Student: The target is a helix-turn-helix transcriptional regulator from Chitinophagaceae: MYHAPLFICMKKRKPTKEDVRYLQDTLYVIGGKWRFLIMLSLAQGNNRFSDLKRSIAGITARTLSRELKALELNGIVIREMNNHDNTPDYNITIYCNSFDPVIQSMIDWGKQHRQNLKEAAKRTAAAKALSQPALTRTKKPR

The starting minibinder is: SRRERRRALRFYYREFERAVKAGDAYPASFYLAQARRYARPGSPAYRLARDLLVNHKDAESFLEAVRRNYRALRRAFLEEIRRQ

A model of the two together, with the target as the first chain:
């Protein structure tokens, strides 16, 4: 049973209890900052554990192992031991692609947010330059 | 237990078949991945499921590959259920 998508913020539509429950289901599966980063790294071809760890700044081996297990249990990643050196390889599944609209929206939001921070920094620097009139009044001491 | 694993394997494989009949690629991928977790590593079911679950550019190509290999996949999973 499908309901039409609900816009939570822009049209002042209030989230329902059902909307909150579905969001909680989503966060249970993909909560935290690591799972989407792992999915993206796998999509780039980083299929070995060491390659994944190297590609994701700040992740520990313990955290990566736990997150990969969670992704496997939710059908997003499969694990196999058929490589040449007795270490597991990981691959995303087609089910992982169902997150594409979500991931793209998160990327787009992050890009805009980063730009907003850059513009704020430029305005702060400009404001400081204008608030120092002693430097702009005199070019040479006498 | 082994009995619980066989029950899970049968359940997920049946749900996978239902999703394929409905043309629902994402549920089909989800349920095939789940069924694979309960197959013995290295079994024909385990290997064939892996080959079907990865390396597709989109949902349509996944379903096409599944349908093209459906009889082999079904035979492999029914045998795996029987051996459990």
């Amino acid at each position: 049973m499908y309901h039409a998508p609900l816009f939570i913020c822009m049209k002042k539509r209030k989230p329902t209890k059902e909307d909150v429950r579905y969001l909680q289901d989503t966060l249970y599966v993909i909560g935290g900052k690591w799972r989407f980063l792992i999915m993206l790294s796998l999509a780039q071809g980083n299929n070995r554990f060491s390659d994944l760890k190297r590609s994701i700044a700040g992740i520990t081996a313990r955290t990566l192992s736990r997150e990969l297990k969670a992704l496997e249990l939710n059908g997003i990643v499969i694990r196999e031991m058929n490589n040449h050196d007795n270490t597991p390889d990981y691959n995303i599944t087609i089910y992982c692609n169902s997150f594409d609209p979500v991931i793209q929206s998160m990327i787009d939001w992050g890009k805009q947010h980063r730009q907003n921070l850059k513009e704020a920094a430029k305005r702060t620097a400009a404001a400081k330059a204008l608030s120092q009139p002693a430097l702009t009044r005199t070019k040479k001491p006498r | 237990s082994r009995r619980e694993r066989r029950r899970a394997l049968r359940f997920y494989y049946r749900e996978f078949e239902r999703a394929v009949k409905a043309g629902d690629a994402y549920p089909a991928s989800f349920y095939l991945a789940q069924a694979r977790r309960y197959a013995r590593p290295g079994s024909p079911a385990y290997r064939l499921a892996r080959d079907l679950l990865v390396n597709h550019k989109d949902a349509e190509s996944f379903l096409e590959a599944v349908r093209r290999n459906y009889r082999a996949l079904r035979r492999a999973f029914l045998e795996e259920i029987r051996r459990q």

Tutor: All structures and binding outcomes here are predictions, with no laboratory measurement behind them.

Student: The first trial is A33Y. Ala33, on the binder's second helix, only grazes target Gly75 and Ile78. Will tyrosine let the binder engage the target more strongly?

Tutor: No, less strongly, the prediction says. Tyr33 lies against target Glu72, Gly75 and Ile78 and hydrogen-bonds to the backbone of Glu72 and Val77. But binder Arg36 loses its backbone bond to target Arg79, and binder Val54 leaves Ile78. The ring probably crowds its neighbours.

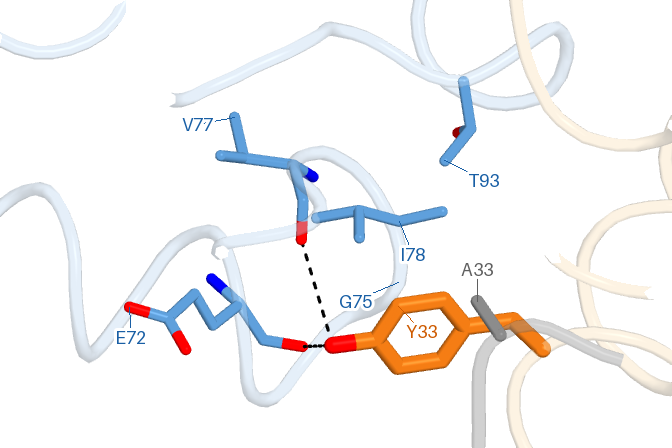
A33Y near target Glu72, Gly75, Val77 and Ile78, with the old side chain gray, the new one orange and target residues blue. These views use one predicted model apiece and draw its polar contacts as dashes; the text goes by what most predictions agree on, which may be fewer bonds.

Student: In F30W/R37H, binder Phe30 starts against target Asn74 and Tyr95, and binder Arg37 against Glu72. Is my colleague right that this variant binds more poorly than the incumbent, our best design so far?

Tutor: Yes, the predictions agree. Trp30 keeps Tyr95 and bonds to Asn74's backbone, while His37 moves to target Leu73. Binder Tyr26 and Ser29 slip off target Ile94, and binder Leu53 off Ile78, though it gains a backbone bond to Ile94. Lost packing may explain this, but neither replacement is isolated.

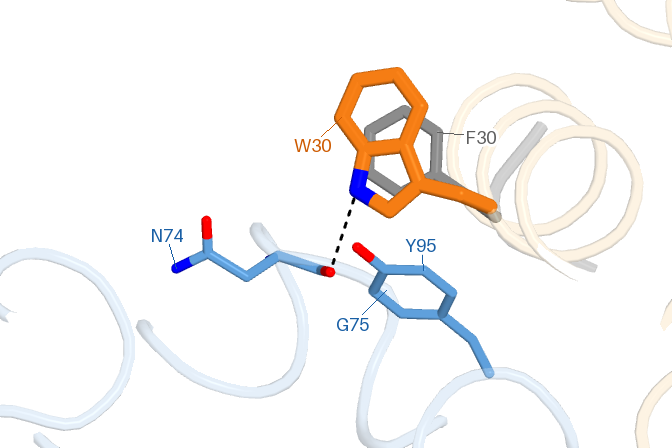
F30W beside target Asn74, Gly75 and Tyr95.

Student: I need a binder at least as good as the incumbent. Does D58T clear that bar? Asp58, in a binder loop, just brushes target Ile94.

Tutor: Yes, it is predicted to match it. Threonine touches Ile94 just as lightly, and the incumbent stays.

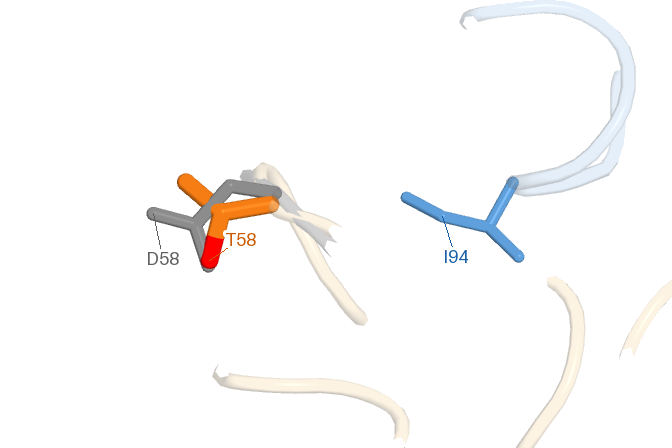
D58T beside target Ile94.

Student: Tyr13, on the binder's first helix, has no stable target contact. Does Y13F tend to improve or spoil binding?

Tutor: Neither, as modelled. Phenylalanine makes no lasting contact either, so the hydroxyl seems dispensable. We keep tyrosine.

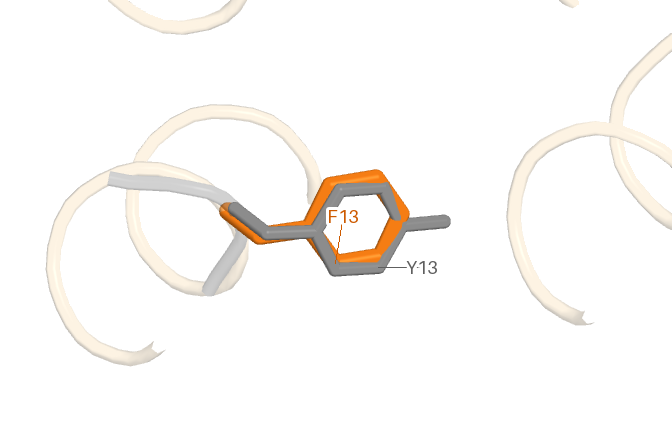
Y13F, with no target residue close enough to draw.

Student: Will Y26N/R36S/F62Y strengthen binding? Binder Tyr26 covers target Ile94, Tyr95, Asn97 and Ser98; binder Arg36 bonds to Arg79's backbone; and Phe62, on the binder's fourth helix, rests on Ile94.

Tutor: No, predicted binding is weaker, and no reliable bound arrangement emerges. Shrinking Tyr26 and Arg36 plausibly removes important contacts, but the blame cannot be assigned.

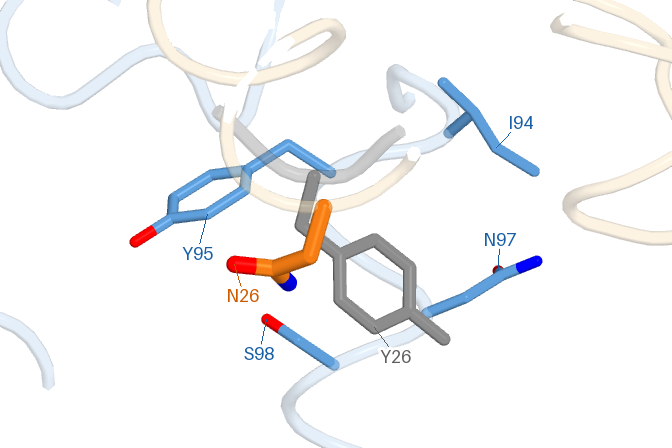
Y26N with target Ile94, Tyr95, Asn97 and Ser98.

Student: My colleague expects S29W/F30S to bind more poorly. Binder Ser29 touches target Ile94 and Tyr95 and bonds to Tyr95's backbone, while Phe30 meets Asn74 and Tyr95. Is that true?

Tutor: Yes, computed binding is far weaker, and the binder's placement is uncertain. Tryptophan may be too large for serine's space, while serine cannot supply Phe30's hydrophobic surface.

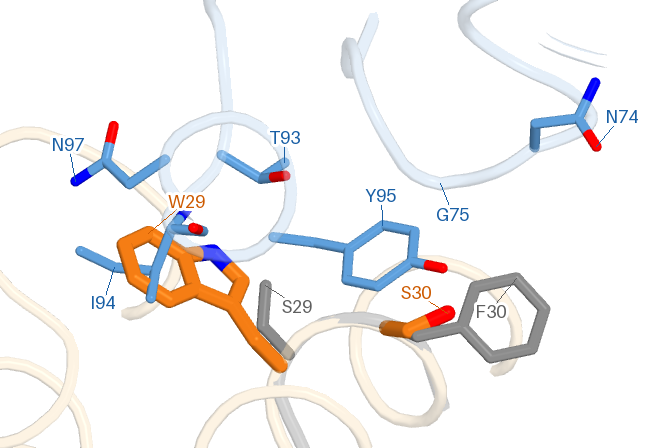
S29W/F30S laid onto the earlier design's pose, near target Asn74, Ile94 and Tyr95.

Student: Does V20L/S29A/R36Y at least equal the incumbent? Binder Val20 has no steady target contact, Ser29 sits against Ile94 and Tyr95, and Arg36 bonds to Arg79's backbone.

Tutor: Yes, it surpasses it in the predictions and becomes the incumbent. Tyr36 retains the Arg79 bond and adds packing on target Ile78. Ala29 keeps only its packing on Tyr95, and Leu20 makes no steady contact. Binder Leu53 trades Ile78 for a backbone bond with Ile94, while binder Tyr26 leaves Ile94 and Val54 leaves target Asn91. Tyrosine offers both a greasy ring and a hydrogen-bonding tip, which may suit this target strand, and alanine favors helices, but the credit belongs to the set.

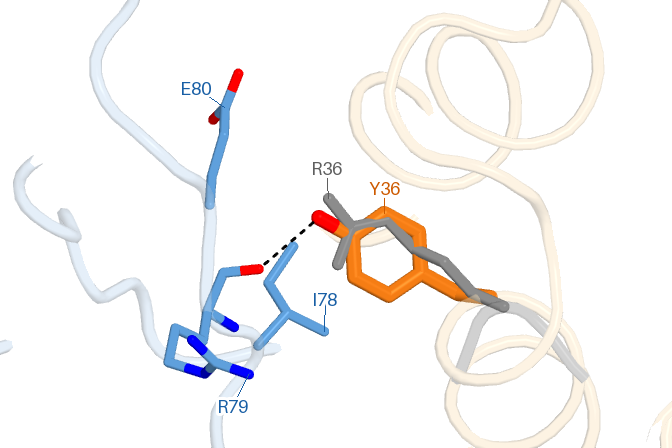
R36Y beside target Ile78, Arg79 and Glu80.

Student: Leu53, on the binder's third helix, now lies against target Thr93 and bonds backbone to backbone with Ile94. Does L53I help or harm?

Tutor: It is predicted to harm binding. Ile53 keeps both interactions and adds Ile78. Binder Val54 regains Asn91 and Lys57 makes a backbone bond to Asn97, but binder Ala33 leaves Gly75 and His56 leaves Ile94. The contacts give no clear explanation; isoleucine's branching near the backbone may suit the helix less well.

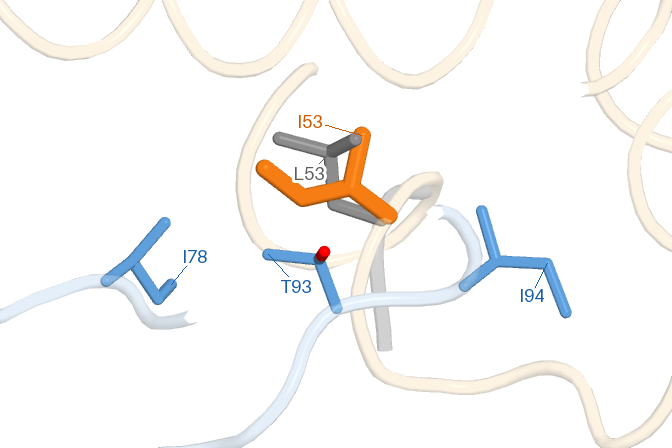
L53I with target Ile78, Thr93 and Ile94.

Student: Will D58T, now made on the new incumbent, let it engage more strongly? Binder Asp58 still only skims target Ile94.

Tutor: Yes, more strongly by prediction, so it is carried forward. Thr58 lightly touches Ile94 and Asn97. Binder Lys57 gains the backbone bond to Asn97 and Val54 regains Asn91, while His56 loosens from Ile94. The loop may settle differently, although similar shifts accompanied L53I. A replacement that is neutral in one background can help in another.

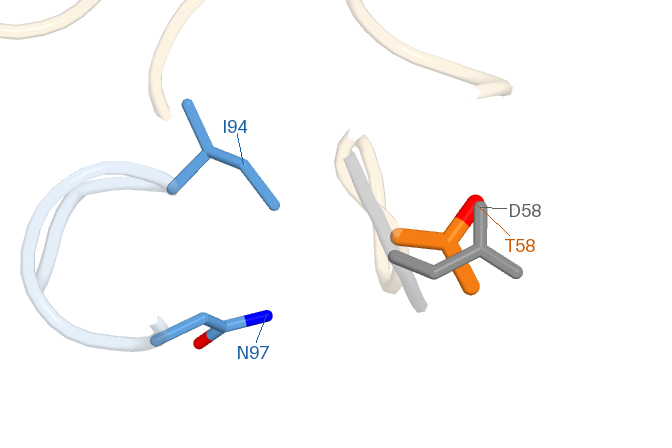
D58T beside target Ile94 and Asn97.

Student: Is Y36S/R50M/L53H a poorer binder, as my colleague thinks? Binder Tyr36 holds target Ile78 and Arg79, Arg50 lies on Ile78 and forms a salt bridge with Glu80, and Leu53 meets Thr93 and Ile94's backbone.

Tutor: Yes, much poorer in the model. Ser36 has no steady contact. Met50 touches Ile78 and Glu80 but has no charge for a salt bridge, and His53 touches Ile78 and Thr93 without the backbone bond. Packing shifts elsewhere too, but losing these polar links together is the likely cost.

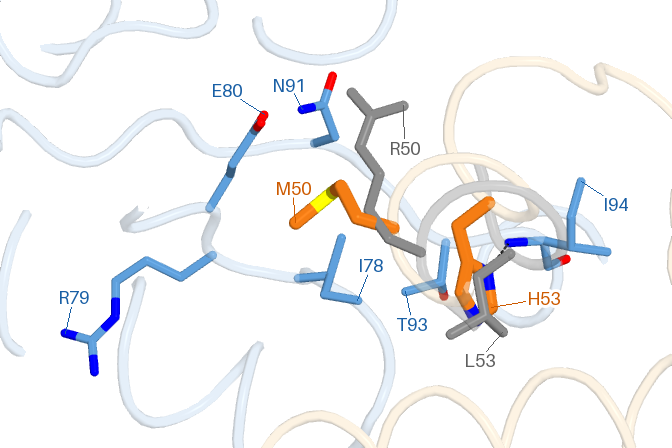
L53H and R50M with target Ile78, Glu80, Thr93 and Ile94.

Student: Does Y31F/H56P meet the incumbent's standard? Binder Tyr31 has no lasting target contact, and His56, in the loop, only grazes Ile94.

Tutor: Yes, it is computed to exceed it, and both replacements are kept. Phe31 and Pro56 leave the contacts essentially unchanged, so those do not explain the gain. Proline might stiffen the loop, or phenylalanine might improve the binder's own packing.

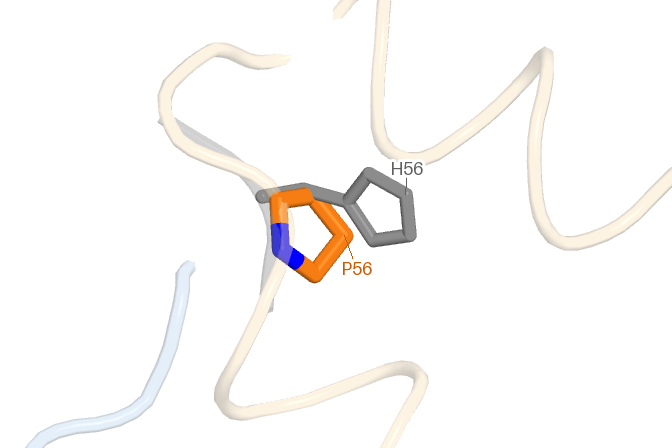
H56P, with no target residue near enough to show.

Student: Binder Phe62 rests on target Ile94. Does F62E tend to improve or spoil binding?

Tutor: It spoils predicted binding badly. Glu62 still reaches Ile94, as binder Ala29 now does, but Lys57's bond to Asn97 disappears. A charged group is probably costly against this hydrophobic side chain.

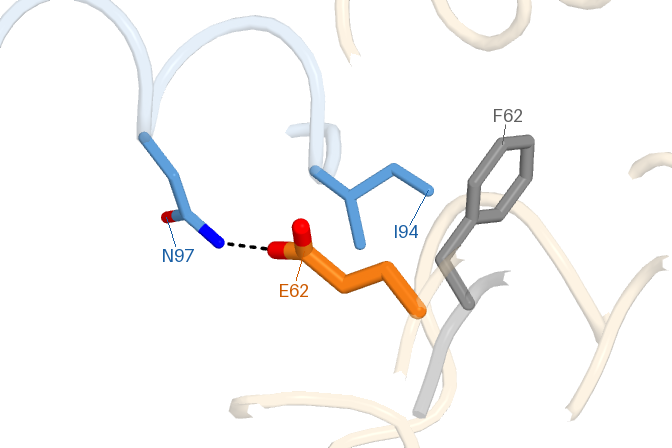
F62E beside target Ile94 and Asn97.

Student: Will F30L/P56E give a stronger grip? Binder Phe30 spans target Asn74 and Tyr95, and Pro56 brushes Ile94.

Tutor: No, a weaker one is predicted. Leu30 keeps Tyr95 but loses Asn74, while Glu56 still only brushes Ile94. The missing ring, a more flexible loop, or both could be responsible.

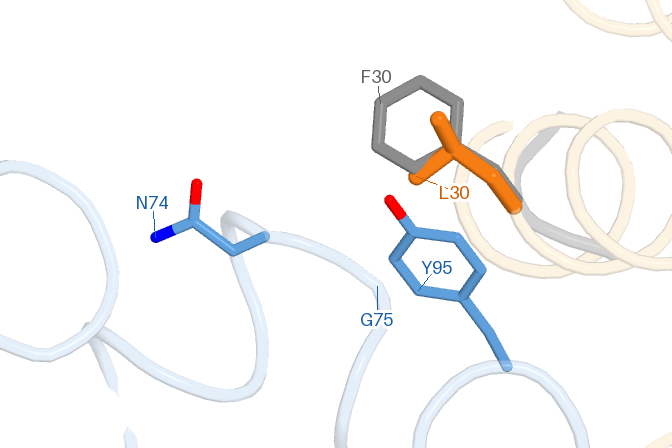
F30L with target Asn74, Gly75 and Tyr95.

Student: Ala59, on the binder's fourth helix, hardly touches target Ile94. My colleague thinks A59S binds more poorly. What is your view?

Tutor: It is modelled to bind far more poorly. Ser59 has no steady target contact, and binder Lys57 loses its bond to Asn97. That seems little for so large a drop; a polar hydroxyl may disturb the packing that positions the loop.

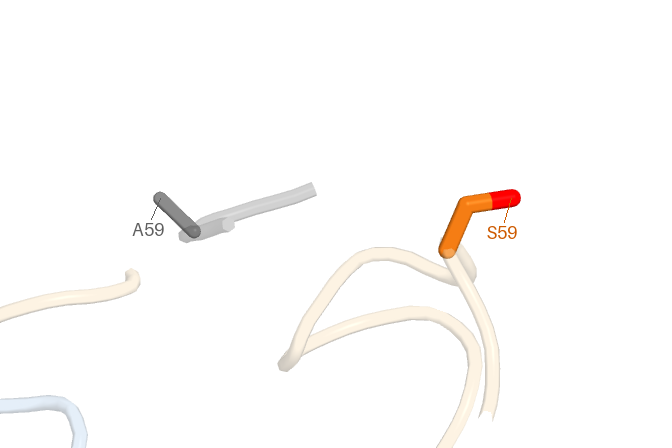
A59S, with the old binder laid onto the new pose and no target residue close enough to draw.

Student: Is Y36V/Y46S at least as good as the incumbent? Binder Tyr36 engages target Ile78 and Arg79's backbone, and Tyr46, on the third helix, lies against Glu80.

Tutor: No, it falls far short in the predictions. Val36 keeps Ile78 but loses the hydrogen bond, and Ser46 has no steady contact. Binder Arg50 swaps its Glu80 salt bridge for Arg79's backbone, while Ala33 leaves Gly75 and Val54 leaves Ile78. The two rings together probably cover this strand and help position Arg50.

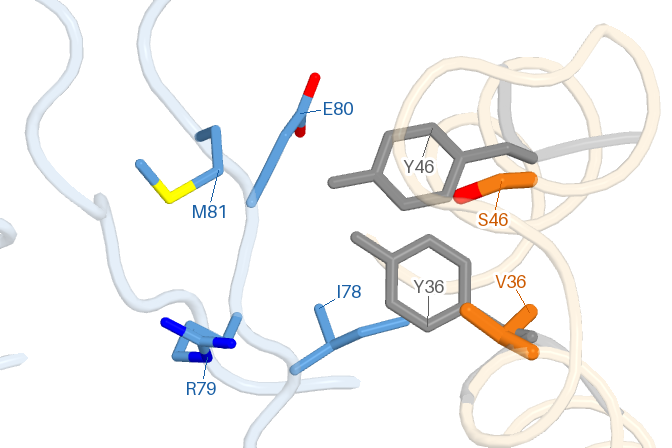
Y36V/Y46S with target Ile78, Arg79, Glu80 and Met81.

Student: Binder Leu20 has no stable target contact. Does reverting it with L20V improve or spoil binding?

Tutor: It seems to do neither, by prediction. Valine makes no steady contact either, and leucine stays. This suggests that the earlier V20L/S29A/R36Y gain came mainly from positions 29 or 36.

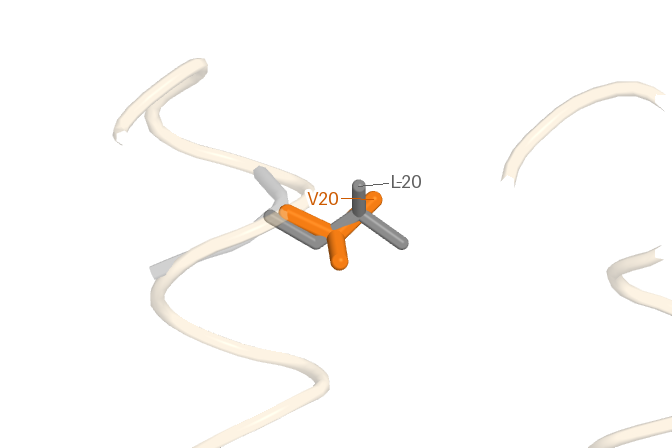
L20V, with no target residue within drawing range.

Student: Which design is best overall?

Tutor: The one carrying V20L/S29A/Y31F/R36Y/H56P/D58T, predicted to bind far better than the start, with a confidently modelled interface: SRRERRRALRFYYREFERALKAGDAYPAAFFLAQAYRYARPGSPAYRLARDLLVNPKTAESFLEAVRRNYRALRRAFLEEIRRQ

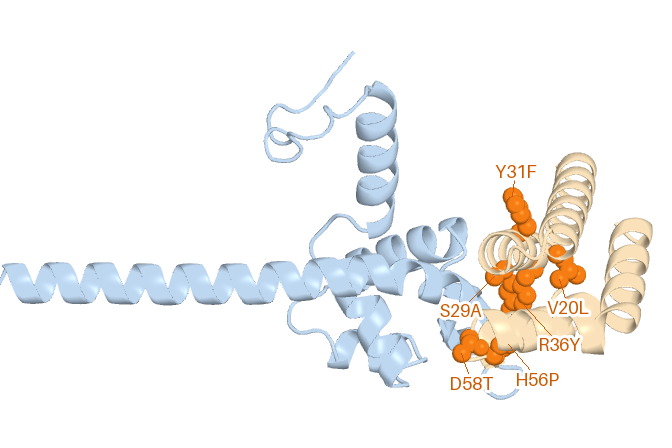
The final complex, with the target pale blue, the binder pale orange and side chains that differ from the start as orange spheres.

Student: What does this target want from a binder?

Tutor: The predictions favor covering two regions. At the target helix bearing Ile94 and Tyr95, they favor aromatic binder residues Tyr26, Phe30 and Phe62, with a small residue at 29. Along the target strand from Ile78 to Glu80, they favor Tyr36 for packing and backbone bonding, Tyr46 against Glu80, positively charged Arg50 for the salt bridge, and hydrophobic Val54. Binder Leu53 and Lys57 add backbone bonds to Ile94 and Asn97, in designs that do best with Pro56, Thr58 and Ala59 nearby. Several of these preferences rest on combined replacements.

They argue against bulk at binder position 33, isoleucine at 53, serine at 59, a negative charge at 62, and shrinking the interface aromatics. Conservative changes at 13 and 20 appear to matter little.